Interviewer: A tyrosine stands out from one helix of our target, a RelE/ParE family toxin from Saprospirales, and an 82-residue minibinder lies against it.

The target is: MALRLEWTERAIIHLEELLNYWEDRNASKTYSLKLYSWIQTALKLLSYYPKSGRKTDNKRLFKKTVKDYFIYYTFDTNTLTIIAIIDIRRDPEYLKKFENIKIRH

The starting binder is: DDEEEIKRKIREAQERFADALEEGGPEEQKQALRSLIEALKEAIDAAEDDDDADSEPTKRFLRILRRILRVAKKLLRLFRSQ

Backbone model:
């Protein structure tokens, strides 16, 4: 049985930002839609196999790579929660700092 | 409870859109997305009319709903520009 997907406000902001970014940089809107679809496909797979992502130094926080992005998430028995979507080319110190952020229940 | 019913309707609309992305054609994808947008608008209207609308939990719920709605509208624009 697939876990129920839930999005944090931060993750929704990140999704909106990446869609805006590619819409602005790409004369065709096709890549934004493809990226959205690839993200949704990855999340569907994670909803069945939540441990398939990579563990971070934060034991509760996992990450999965989709194209140029890390999708950060947590999960429990019933729910997979998308925490953030961050460009993997960000400064390593920024990514490390984010991975240490306290996850609230 | 009205909040849980609202959340359920939004989840169902989101699932239908995800199914359309995977198995449906462009018109099915757009229709599922329109349905999601309508569910979000109804949820926002209901939450704004709630007696608890000024409470912090309800204000946070409204912020989340409005952001999801903005993303859904952007996706619909992207489909229409294809």
């Amino acid at each position: 049985m697939a876990l129920r997907l839930e999005w944090t406000e931060r993750a929704i902001i990140h999704l909106e930002e990446l869609l805006n970014y590619w819409e602005d940089r790409n004369a065709s809107k096709t890549y934004s839609l493809k990226l959205y679809s690839w993200i949704q496909t990855a999340l569907k797979l994670l909803s069945y196999y939540p441990k398939s992502g990579r563990k971070t130094d934060n034991k509760r926080l996992f990450k999965k790579t989709v194209k140029d992005y890390f999708i950060y998430y947590t999960f429990d028995t019933n729910t997979l929660t998308i925490i953030a979507i961050i460009d993997i080319r960000r400064d390593p110190e920024y990514l490390k700092k984010f991975e240490n952020i306290k996850i609230r229940h | 409870d009205d909040e849980e019913e609202i959340k359920r309707k939004i989840r169902e609309a989101q699932e239908r859109f995800a199914d359309a992305l995977e198995e449906g054609g462009p018109e099915e994808q757009k229709q599922a997305l329109r349905s999601l947008i309508e569910a979000l608008k109804e949820a926002i209207d209901a939450a704004e009319d709630d007696d608890d609308a000024d409470s912090e939990p309800t204000k946070r719920f409204l912020r989340i709903l409005r952001r999801i709605l903005r993303v859904a509208k952007k996706l619909l624009r992207l489909f229409r520009s294809q």

What kind of evidence do we have?

Designer: All structures and binding outcomes here are computed, not measured. The binder's first and third helices meet the target around that tyrosine, Y36. Each design alters the template, meaning the best binder so far.

Interviewer: Take R11F with V71P. Binder R11 lies against the like-charged target R4, and V71 against target E16. How is recognition affected?

Designer: Predicted recognition worsens greatly, and no reliable pose emerges. Proline probably disrupts the third helix, though R11F may contribute.

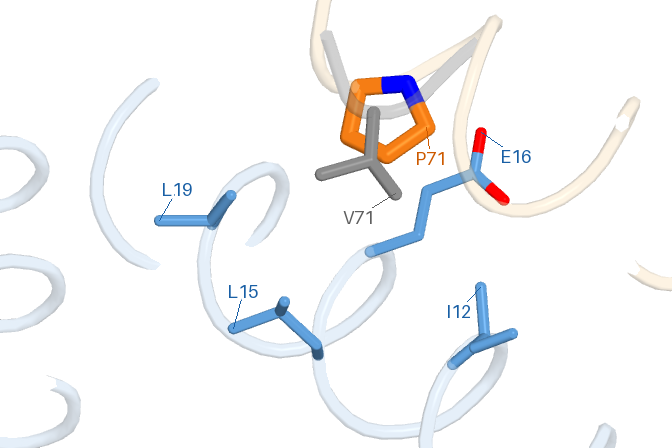
V71P overlaid on the template's pose near target I12, L15, E16 and L19, with the old side chain gray, the new one orange and target residues blue. Only one of the repeated predictions is pictured each time, with dashes for its possible hydrogen bonds; a bond that most other predictions lack is treated as absent in the text.

Interviewer: R67V replaces an arginine that touches target I13 and forms a salt bridge with E9. A stronger or weaker candidate?

Designer: Stronger, by prediction, and it becomes the template. Valine meets target I12, I13 and E16, while binder R63 settles against E9 and keeps its own salt bridge. A compact nonpolar group seems to suit those isoleucines better than a long charged one.

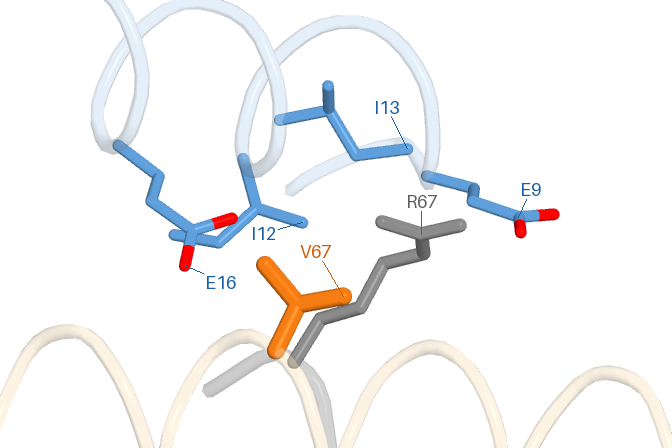
R67V with target E9, I12, I13 and E16.

Interviewer: Binder R70 pairs with target E16, and Q82 rests on target T30 and L33. Would R70K with Q82N outcompete the template?

Designer: No, it is predicted to lose badly. Lysine touches E16 without the salt bridge, and asparagine only grazes T30 and L33. Both side chains are shorter, so lost reach may be responsible.

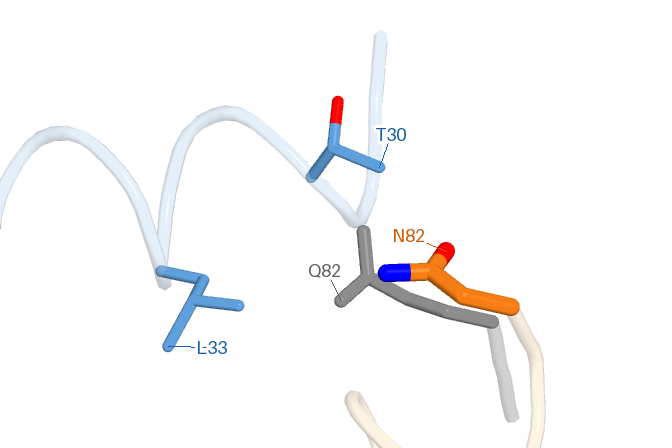
Q82N with target T30 and L33.

Interviewer: Binder E22 has a salt bridge to target K44, and L78 contacts target E23, K29 and L33. What do E22W and L78H do to recognition?

Designer: It falls sharply in the model. Tryptophan reaches target L5, L43 and K44, but the salt bridge goes, and histidine loses E23. The more polar ring may be a poor substitute for leucine, though either change could be at fault.

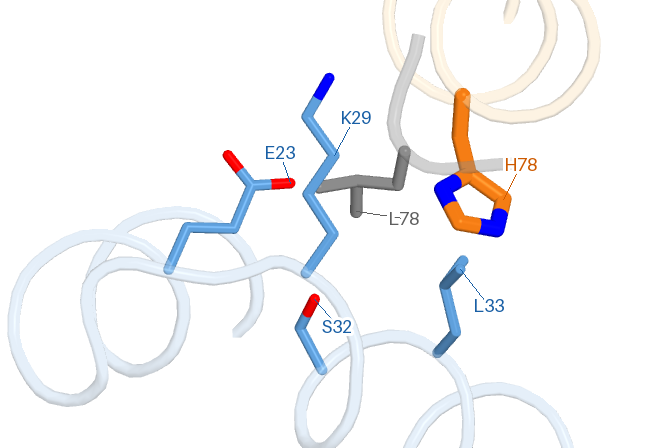
L78H with target E23, K29, S32 and L33.

Interviewer: Binder A18 has no steady contact, and I68 touches target I12. Is A18V with I68M stronger or weaker?

Designer: Stronger, the prediction says, so both enter the template. Valine reaches target Q40, and methionine spans W7 and I12. Binder K7 also gains a salt bridge to target E6, and E22 a hydrogen bond to T41. The larger nonpolar side chains probably fill spare room, but the credit can't be divided.

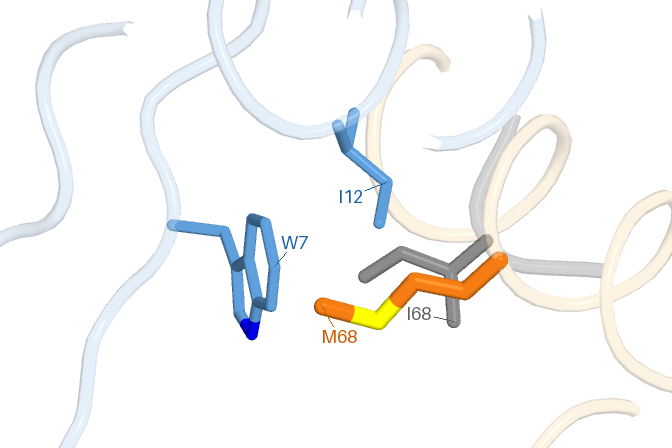
I68M with target W7 and I12.

Interviewer: Binder R11 now lies on target R4 and L5, and R63 pairs with target E9. Could R11K with R63Q beat the template?

Designer: No, it is expected to lose. Lysine finds no steady partner, and glutamine touches E9 but cannot form a salt bridge. Losing that charge pair is a plausible cause.

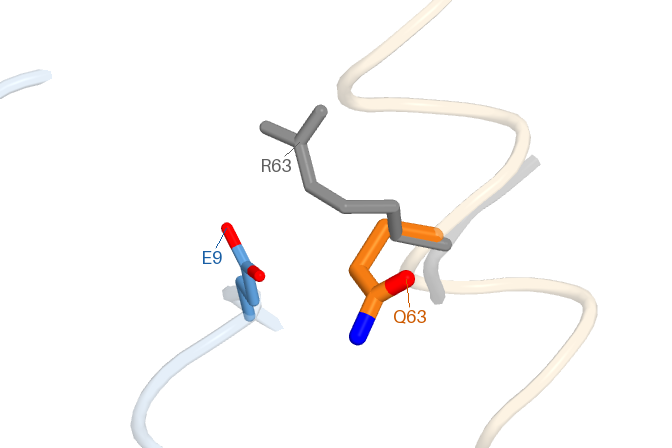
R63Q with target E9.

Interviewer: F79A removes a ring that rests on target L33. Does recognition shift?

Designer: Predicted recognition is about the same, and the template stays. Alanine hardly reaches L33, so the ring appears dispensable, perhaps because binder L75 and L78 also serve this region.

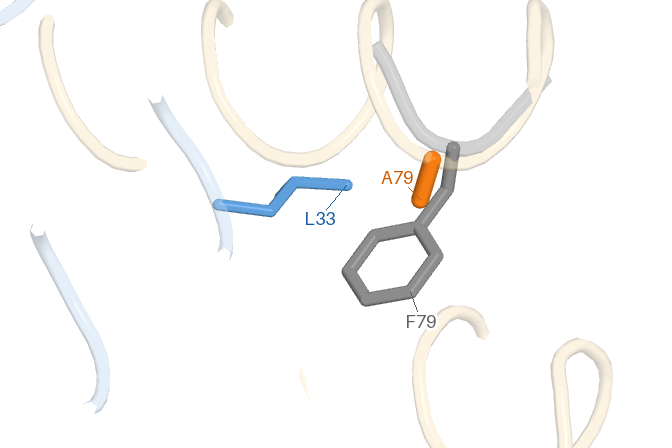
F79A with target L33.

Interviewer: V71H and Q82L replace binder residues touching target E16 and L33, respectively. Stronger or weaker?

Designer: Far weaker in the prediction, with no dependable pose. Without contacts to read, I can only suspect that a bulky polar ring fits badly at 71. Q82L isn't cleared either.

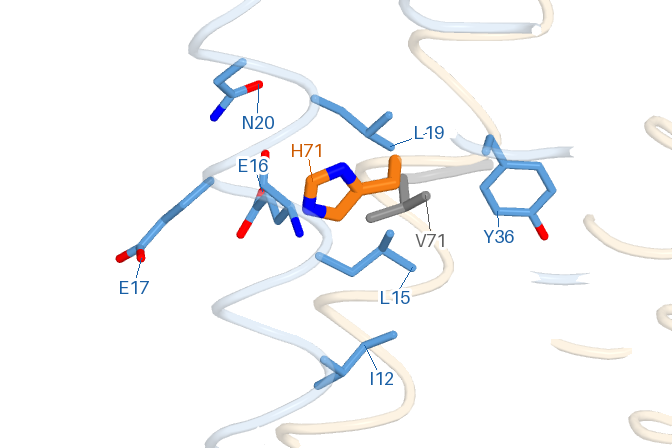
V71H overlaid on the template's pose near target I12, L15, E16, L19 and Y36.

Interviewer: Binder Q14 just brushes target W7, and V71 still sits on E16. Would Q14N with V71I outcompete the template?

Designer: Yes, it is predicted to, and both are carried forward. Asparagine hydrogen-bonds to target Y36 and Q40, while isoleucine contacts I12, L15, E16 and Y36. The short amide seems well placed for those polar groups, and the extra carbon at 71 probably fills a mostly nonpolar hollow. Neither change is seen alone.

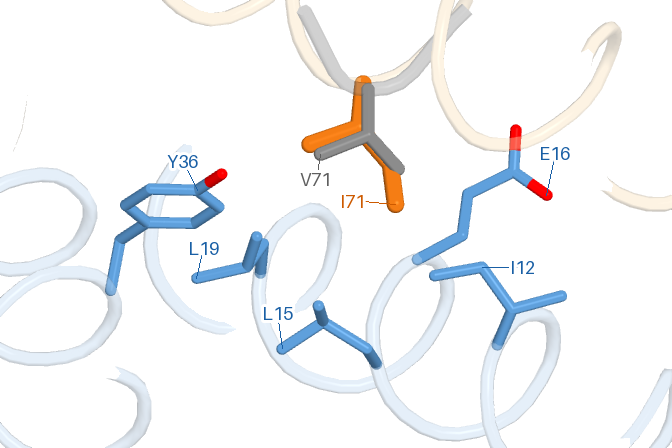
V71I with target I12, L15, E16, L19 and Y36.

Interviewer: Binder E22 now hydrogen-bonds to target S37 and T41. How does E22K alter recognition?

Designer: Hardly at all in the model, so the template keeps E22. Lysine only skims those residues, suggesting that the hydrogen bonds add little.

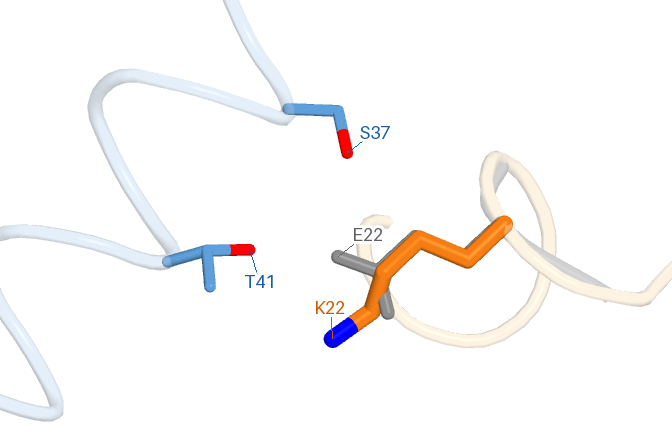
E22K with target S37 and T41.

Interviewer: Binder L21 lies against target L33 and S37, and L75 against L33 and Y36. Do L21E and L75Y make a stronger candidate?

Designer: A much weaker one, as computed. Glutamate hydrogen-bonds to S37 but gives up L33. Tyrosine meets target L19, S32 and L33 but loses Y36. Added charge and bulk probably disturb a patch that suits leucines.

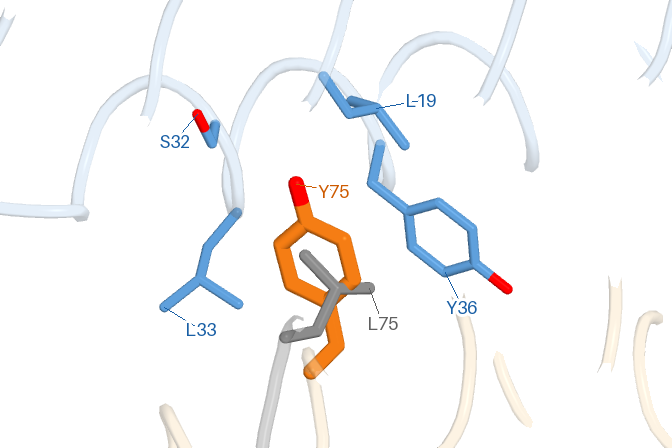
L75Y with target L19, S32, L33 and Y36.

Interviewer: Binder V18 touches target Q40, and I64 covers target W7, T8, E9 and I12. Would V18I with I64A win against the template?

Designer: No, it is predicted to lose heavily. Isoleucine at 18 keeps Q40, but alanine retains only a faint touch on I12. Binder I71 also loses target Y36. The emptied space at 64 is the likelier cause, although crowding at 18 is possible.

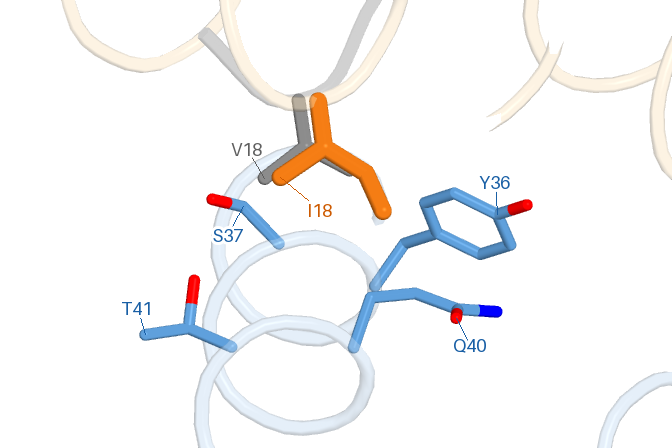
V18I with target Y36, S37, Q40 and T41.

Interviewer: Binder N14 hydrogen-bonds to target Y36 and Q40, and R63 pairs with E9. What happens to recognition with N14F and R63Y?

Designer: It is predicted to worsen. Phenylalanine cannot make those hydrogen bonds and scarcely meets Y36. Tyrosine lies on target E9 and I13 without a salt bridge. Ring contacts apparently don't repay the lost polar pairings.

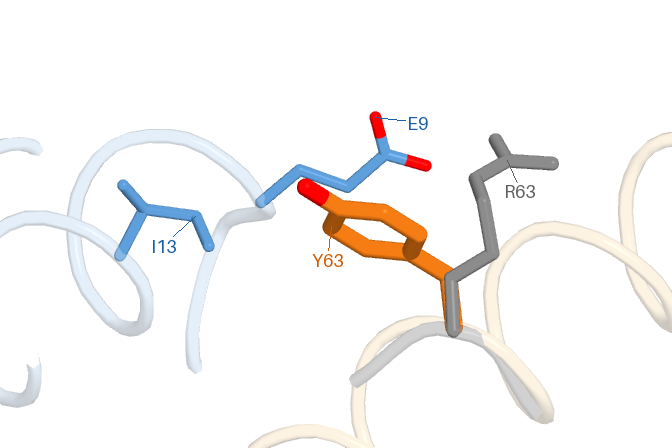
R63Y with target E9 and I13.

Interviewer: D50H and R80K alter binder loop residues with no steady target contact. Stronger or weaker?

Designer: Neither; it looks equivalent in the model, and the template stands. The new residues also stay clear of the target, which probably explains it.

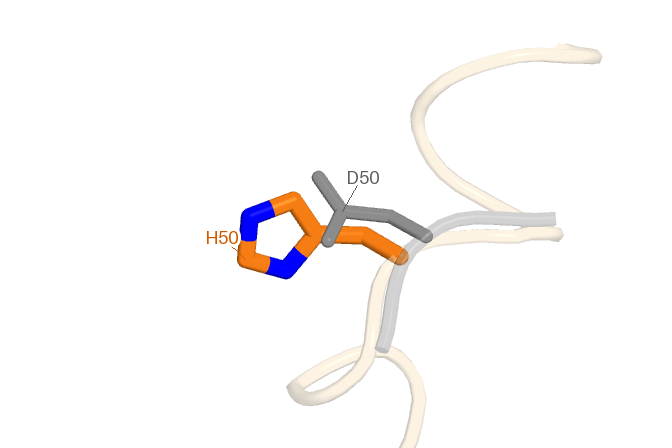
D50H, with no target residue close enough to draw.

Interviewer: Binder I64 covers the patch from target W7 to I12, and L78 meets E23, K29 and L33. Would I64K with L78D outcompete the template?

Designer: No, the prediction has it losing. Lysine hydrogen-bonds to the backbone of W7 and still touches E9 and I12, but binder M68 loses W7. Aspartate keeps K29, leaves L33 and sits near the like-charged E23. Repulsion and poorer nonpolar packing may both count.

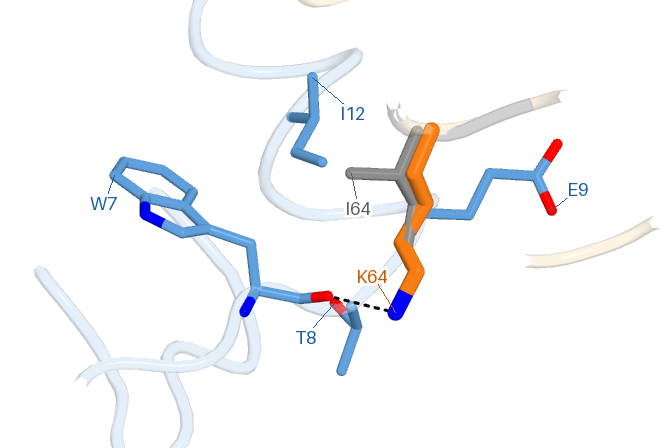
I64K with target W7, T8, E9 and I12.

Interviewer: D45T is in the binder's second helix, where D45 has no steady target contact. Any effect on recognition?

Designer: Essentially none is predicted, and it isn't adopted. Threonine finds no partner either, as this helix lies away from the interface.

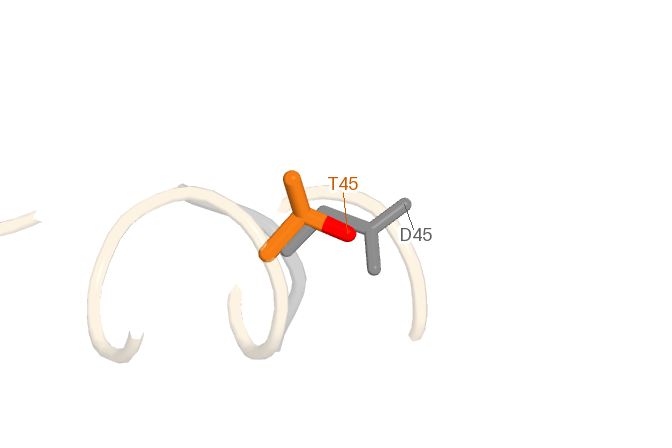
D45T, with no target residue in drawing range.

Interviewer: L62V is in the third helix, where L62 has no steady target contact. A stronger or weaker candidate?

Designer: About equal, by prediction, so the template is unchanged. Valine likewise makes no lasting contact, and the binder seems to tolerate the smaller side chain.

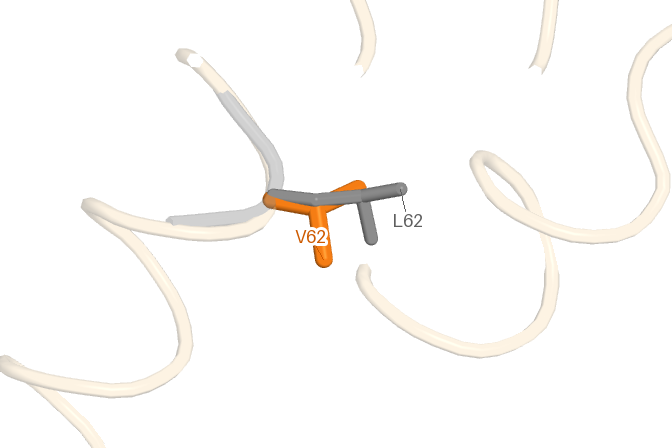
L62V, with no target residue near enough to show.

Interviewer: Which design is best overall?

Designer: The one carrying Q14N, A18V, R67V, I68M and V71I. It is predicted to bind far better than the start, with a confidently modelled interface.

Its sequence is: DDEEEIKRKIREANERFVDALEEGGPEEQKQALRSLIEALKEAIDAAEDDDDADSEPTKRFLRILRVMLRIAKKLLRLFRSQ

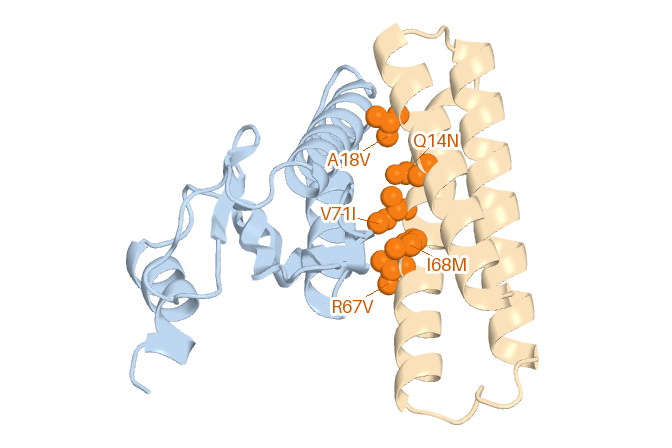
The final complex, with the target pale blue, the binder pale orange and side chains that differ from the start as orange spheres.

Interviewer: So what does this target want from a binder?

Designer: The predictions favor a nonpolar stripe along the third helix: binder I64, V67, M68 and I71 against the target surface formed by W7, I12, I13, L15 and Y36. Leucines at 21, 75 and 78 continue it around target L33, and V18 rests on Q40.

Around that core, they favor a short amide at binder 14 for target Y36 and Q40, and arginines at 63 and 70 for target E9 and E16. Binder 22 and 79 look forgiving, as do the substitutions at 45, 50, 62 and 80.

They argue against proline or histidine at 71, a tiny residue at 64, charges in place of the nonpolar core residues, rings at 14, 75 or 78, and giving up the arginine salt bridges. Those warnings come from paired changes, so blame for any single position remains an inference.